User: The target is the N-lysine methyltransferase SMYD2.

Target sequence: MVRYARNVIEEFRRAKHYKSPSELLEICELSQEKMGSVFEDSNVYMLHMMYQAMGVCLYMQDWEGALRYGQKIIKPYSKHYPLYSLNVASMWLKLGRLYMGLEDKAAGAKALKKAIAIMEVAHGKDHPYISEIKQEIESH

Starting minibinder: SIIEELISSILKDFRGLSSSSIEKIRKELLKARDETSHESIEKQAVSIFDALFNVLGEIKEKEGISADDAFDIIDELNIEFPLDLTVEEEEENQ

Here is the predicted structure of the unmutated complex.
Amino acid sequence: MVRYARNVIEEFRRAKHYKSPSELLEICELSQEKMGSVFEDSNVYMLHMMYQAMGVCLYMQDWEGALRYGQKIIKPYSKHYPLYSLNVASMWLKLGRLYMGLEDKAAGAKALKKAIAIMEVAHGKDHPYISEIKQEIESH
Amino acid sequence: SIIEELISSILKDFRGLSSSSIEKIRKELLKARDETSHESIEKQAVSIFDALFNVLGEIKEKEGISADDAFDIIDELNIEFPLDLTVEEEEENQ
Repeated sequence: MVRYARNVIEEFRRAKHYKSPSELLEICELSQEKMGSVFEDSNVYMLHMMYQAMGVCLYMQDWEGALRYGQKIIKPYSKHYPLYSLNVASMWLKLGRLYMGLEDKAAGAKALKKAIAIMEVAHGKDHPYISEIKQEIESH
Repeated sequence: SIIEELISSILKDFRGLSSSSIEKIRKELLKARDETSHESIEKQAVSIFDALFNVLGEIKEKEGISADDAFDIIDELNIEFPLDLTVEEEEENQ
């Protein structure tokens, strides 16, 4: 299964340059079904393909689809990445913005605050990008 | 090396900036690489991403780089260079 997972990741990198969004999403979904017979949803190969699927949903403007993938990813991401990782903060930021765009401002603000909390530990309270995100929350 | 490929890919993504901003990014990335030269590849990469995030914050106003722009680039780089979790997870499960 690991050899299959590595091969499909490489195939997807090439396919991004010439396949349609629906074809890319199909690769993500079929690979997750096959790997899911052996791997748990928290497996890094599963998370990789879920993250790619989220990206395809964002490109297709399928905001609800992107949110569903992001919600599945965030908890395992927090487990696998370093404690104060920009990868985890970035995922909270994406979720927050998806919630805001879908008119769930309470969930959006909560997710953006989680992103800020991680970044403040890693980069300090005075980082210019943290100030931008704080202003976004205040505008609600 | 993987670290040199990461730095080259970052600098390629920022080719449209002013020469002084590109040189500032380059200087900070090479400094982070050099300061972590006896660490694991994974720790070097994390330090390079941290250095990038800090220098982008410093040039933000000059170059007009929003938080959204910065995180989009960081996310694409993380997808391109999925460093240590994939290999370590495989070995742990075997």

Expert: All structures and binding outcomes here are computed predictions, and none has been measured in an experiment.

User: What do I74N, N78L and L85E do together in the binder's helix 4?

Expert: Computed binding goes down, so the starting design remains the baseline. Originally, I74 grazes target L86, N78 hydrogen-bonds to target N87, and L85 has no lasting contact. The mutant cannot be placed reliably. Leucine's side chain cannot keep that hydrogen bond, but no single mutation can be blamed.

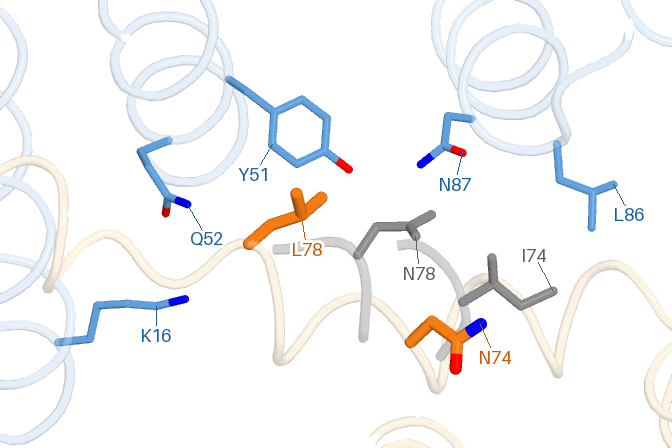
N78L and I74N near target L86 and N87, with old side chains gray, new ones orange and target residues blue. Each close-up shows one of several predicted models, with close polar atoms joined by dashes; only those that persist from model to model count as bonds in the text.

User: What about F53L in helix 3, with E76A and L85V in helix 4?

Expert: Predicted binding is about level, and the baseline stays. Like phenylalanine, L53 lies against target L86, H123, H127 and Y129, suggesting that an aromatic ring is not essential. Positions 76 and 85 make no persistent contact before or after. The binder shifts, and its K60 stops packing against target E132.

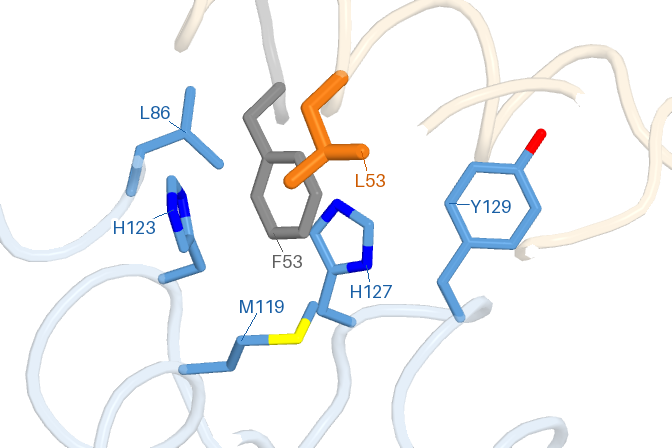
F53L among target L86, H123, H127 and Y129.

User: And F71L in helix 4?

Expert: This mutant is predicted to bind far more tightly and becomes the baseline. F71 presses against target L86, S90, L93 and M119, whereas leucine only brushes L86, S90, L93 and I133. The smaller side chain may let other residues settle: binder N54 gains a hydrogen bond to target H127, and binder A67 and I74 now pack against target I133 and L86, respectively.

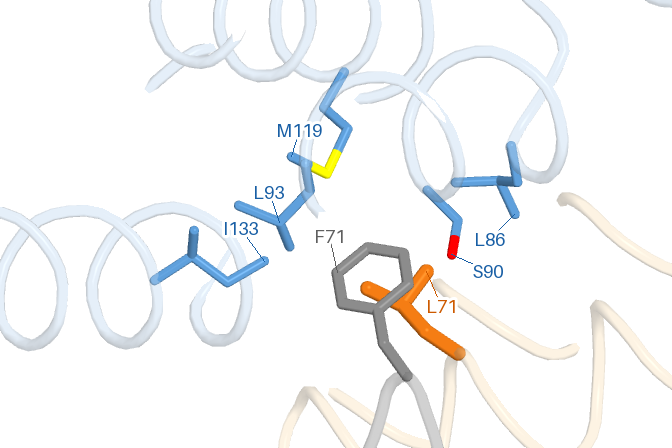
F71L beside target L86, S90, L93, M119 and I133.

User: How do A67D, E76R and E90D fare, all in helix 4?

Expert: They score far below the baseline. A67 fits against target Y129, E132 and I133. Aspartate adds a salt bridge to target R97 but puts negative charge beside E132. The binder moves, and its L56 loses target Y129. R76 only skims the target, and D90 loses a faint contact with target V2. Repulsion is plausible, though A67D is not tested alone.

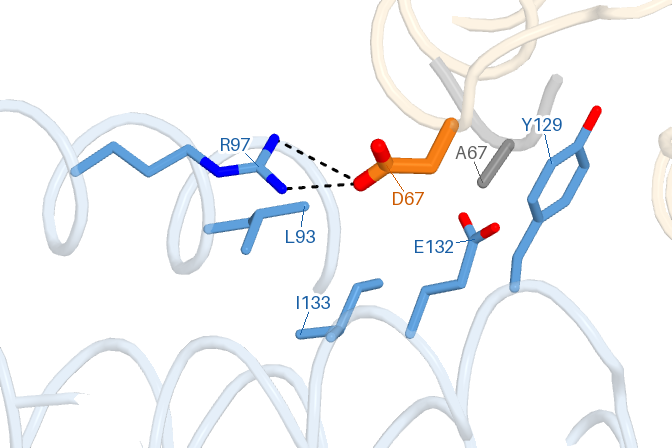
A67D near target R97, Y129, E132 and I133.

User: What happens with A70Y in the same helix?

Expert: Computed binding drops sharply. Both residues contact target Y129, but the bulkier tyrosine seems to push the binder out of position. Despite some new packing elsewhere, binder N54 and L56 lose their hydrogen bonds to target H127 and Y129, and binder I74 leaves target L86.

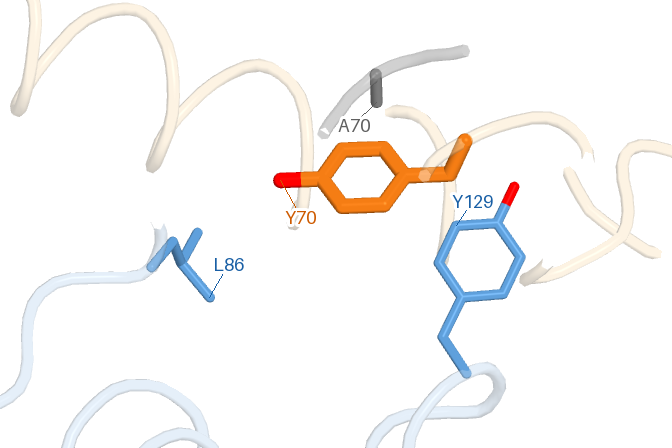
A70Y with target L86 and Y129.

User: And D75N, further along helix 4?

Expert: It is a poorer predicted binder. D75 rests against target Y51, hydrogen-bonds to S90 and forms a salt bridge with K94. Neutral asparagine hydrogen-bonds to target Y51 and N87 instead, which apparently does not make up for the lost charge pair.

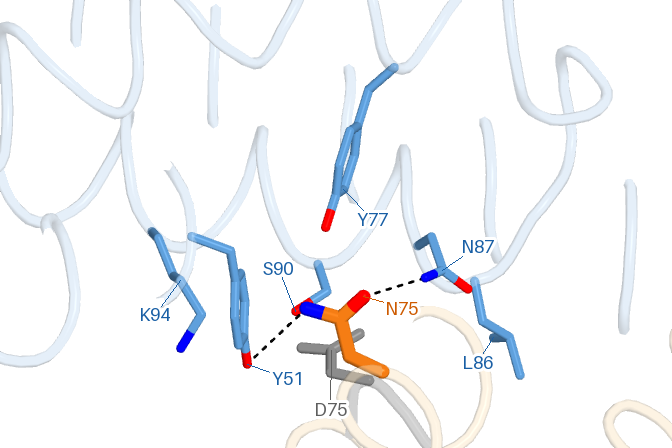
D75N among target Y51, N87, S90 and K94.

User: What does L71H do?

Expert: It makes binding much less likely, by the model. Leucine lightly touches target L86, S90, L93 and I133, while the histidine mutant has no dependable placement. A polar ring may be a poor match for this mostly hydrophobic patch.

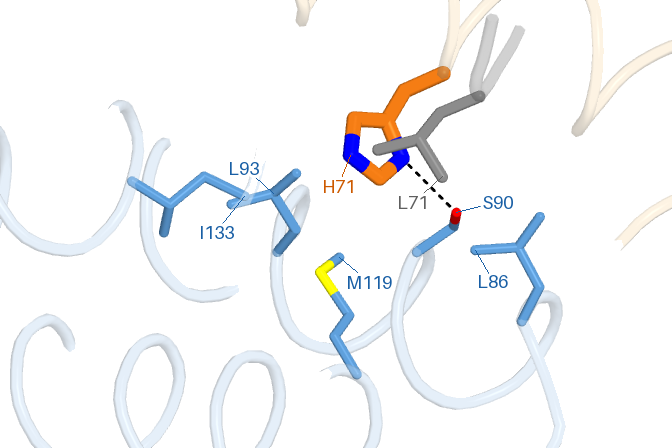
L71H with target L86, S90, L93 and I133.

User: How about E90Q, near the end of helix 4?

Expert: The mutant is predicted to bind more weakly. E90 just reaches target V2, glutamine finds no regular partner, and binder L83 loses its packing against target H48. Removing negative charge near target R6, the partner of E90 in the starting design, may matter, but the baseline's contacts explain little.

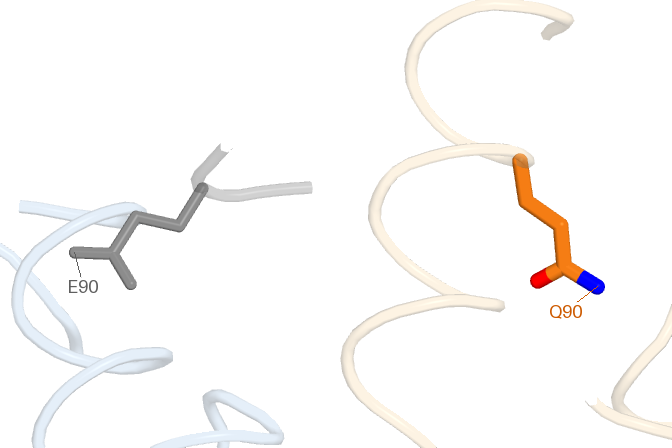
E90Q, with the old binder overlaid on the new pose.

User: And D50N in helix 3?

Expert: Computed binding goes up, and D50N joins F71L in the baseline. Both side chains lie against target H123, so the contacts do not explain the gain. This spot may simply prefer a neutral amide, which is easier to take out of water than a carboxylate.

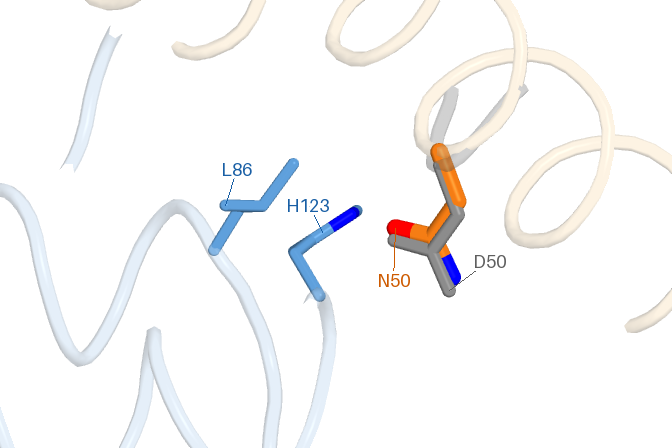
D50N beside target L86 and H123.

User: What comes of D75Q?

Expert: It is a much poorer predicted binder. Glutamine keeps the packing against target Y51 and the hydrogen bond to S90, but loses the salt bridge to K94. Binder N78 also slips off target Y81. Both amides tried here lose ground, which points to the negative charge as important.

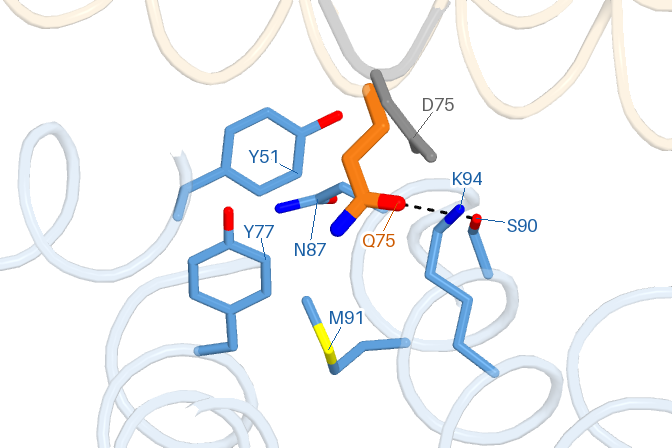
D75Q near target Y51, S90 and K94.

User: What about E80M in helix 4?

Expert: Predicted binding falls steeply. A salt bridge with target R13 gives way to hydrophobic contact with target I9, while binder L83 loses I9 and binder P82 loses target V44. Methionine seems to sacrifice a useful charge only to compete with a neighbor.

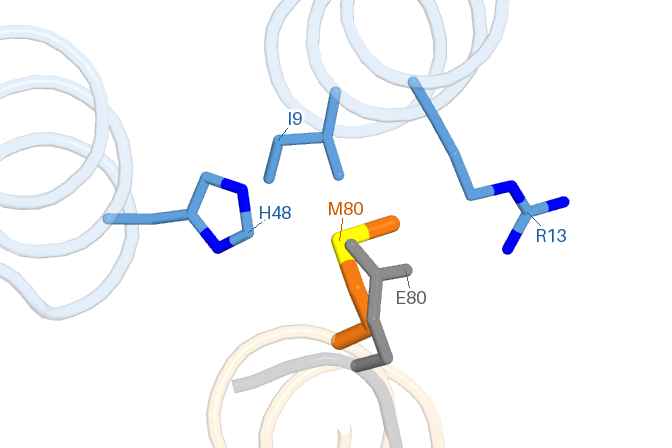
E80M with target I9, R13 and H48.

User: And next door, I79D?

Expert: This scores far below the baseline. Isoleucine nestles against the rings of target H48, Y51 and Y77. Aspartate keeps Y51 but turns to target K16 for a salt bridge and Q52 for a hydrogen bond. The binder shifts, breaking the salt bridge between its D72 and target K94. The new polar contacts probably cannot replace hydrophobic packing.

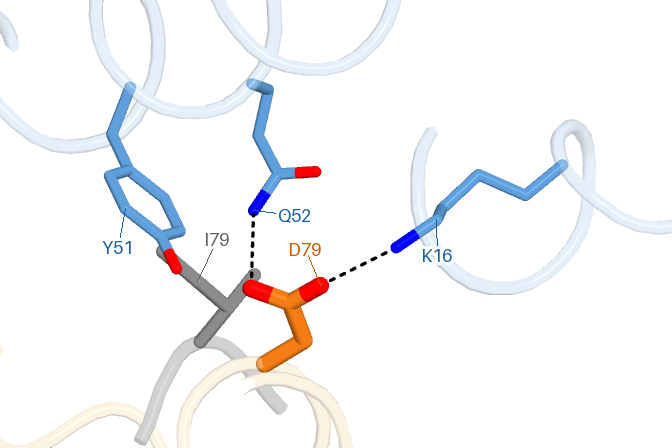
I79D near target K16, Y51 and Q52, with the old binder overlaid on the new pose.

User: How does G57M in helix 3 fare?

Expert: It is less likely to bind, by the model. Glycine sits lightly against target H127, P128 and Y129. Methionine packs against H127, but binder F53 and L56 lose backbone hydrogen bonds to target H127 and Y129. Although packing grows elsewhere, the added side chain may prevent the helix's close approach.

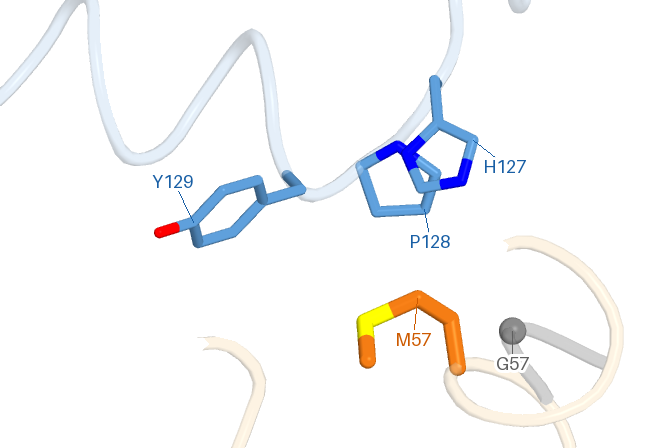
G57M beside target H127, P128 and Y129.

User: What does P82R do in the binder's helix 4?

Expert: The mutant is predicted to bind more tightly and becomes the baseline. Proline contacts only target V44. Arginine keeps that contact, reaches target Y81 and hydrogen-bonds to the backbone of target H80, while nearby contacts rearrange. Its reach may help, as may removing a proline from a helix.

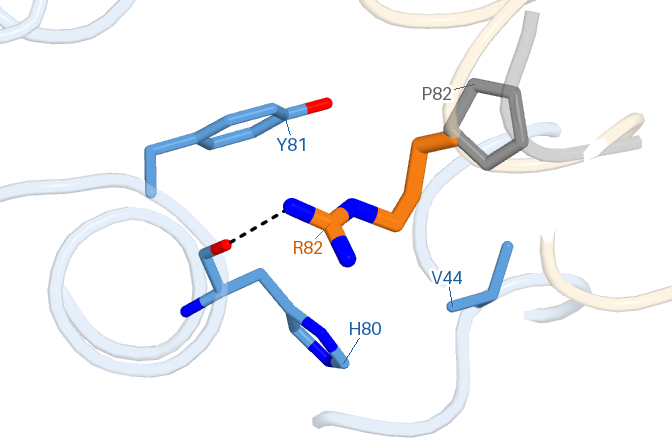
P82R with target V44, H80 and Y81.

User: And V87E in that helix?

Expert: Computed binding is essentially unchanged, so valine stays. Both residues lean on target R6. Glutamate adds a backbone hydrogen bond to it but no salt bridge, which may be why the charge brings no clear benefit.

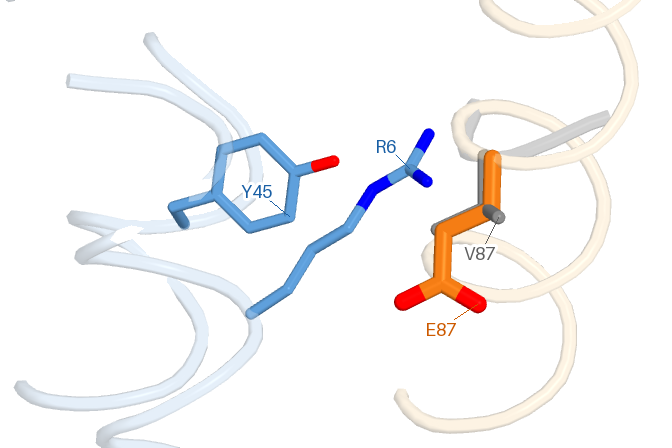
V87E near target R6 and Y45.

User: What about E76D, N78M and E80D together in helix 4?

Expert: The mutant is a better predicted binder, and all three mutations enter the baseline. Position 76 trades a salt bridge with target K16 for hydrogen bonds to target Y51. M78 keeps the packing against target Y81 and N87 and adds a backbone hydrogen bond to Y81. D80 preserves the salt bridge to target R13. The credit cannot be divided among them.

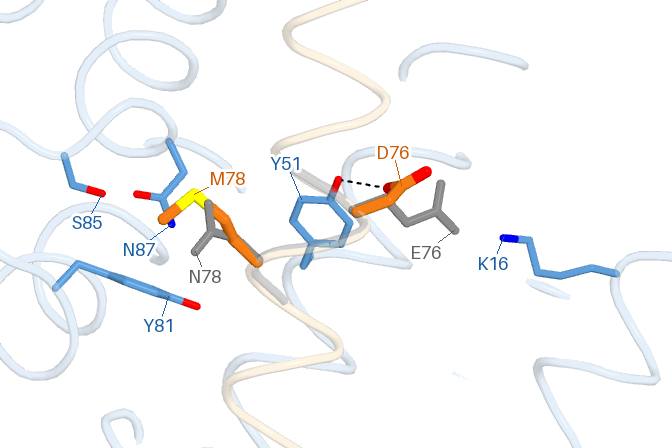
N78M and E76D among target K16, Y51, Y81 and N87.

User: What happens with L71F on this baseline?

Expert: It scores about the same, and leucine stays. L71 now rests against target S90. Phenylalanine also reaches target L86, L93 and M119, while binder A67 loses packing against target E132. Leucine's large earlier advantage therefore seems to depend on the surrounding sequence.

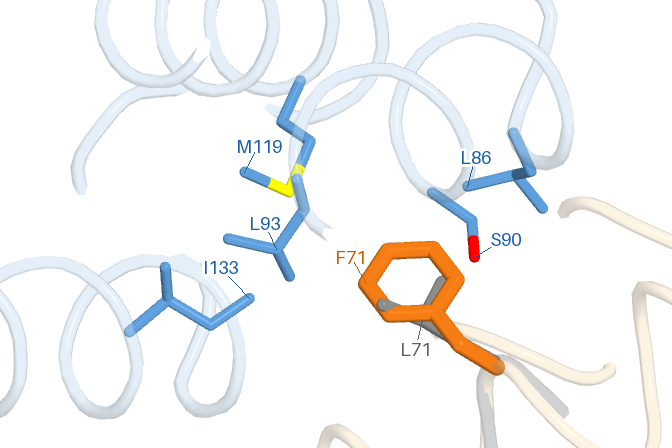
L71F beside target L86, S90, L93 and M119.

User: Which design is best overall, and what does this target want?

Expert: The best carries D50N, F71L, E76D, N78M, E80D and P82R. It is predicted to bind far more tightly than the start, with a confidently modelled interface.

Final sequence: SIIEELISSILKDFRGLSSSSIEKIRKELLKARDETSHESIEKQAVSIFNALFNVLGEIKEKEGISADDALDIIDDLMIDFRLDLTVEEEEENQ

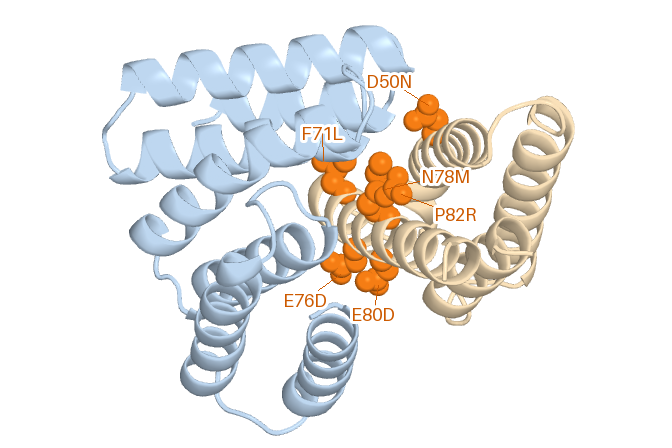
The final complex, with the target pale blue, the binder pale orange and the mutated side chains as orange spheres.

The predictions favor a close fit around target H123, H127 and Y129, with neutral asparagine at binder position 50, a hydrophobic residue at 53, and small residues at 57, 70 and probably 67. Binder position 71 suits a hydrophobic side chain, with leucine matching or beating phenylalanine, and 79 suits one that fits against target H48 and Y51.

They also favor acids at binder positions 75 and 80, facing target K94 and R13, glutamate at 90 near target R6, and arginine at 82 against target H80 and Y81. Binder D76 and M78 are supported only as a set with D80. The changes to avoid, by the model, are neutralizing binder positions 75, 80 or 90, adding bulk at 57 or 70, and placing polar residues at 71 or 79.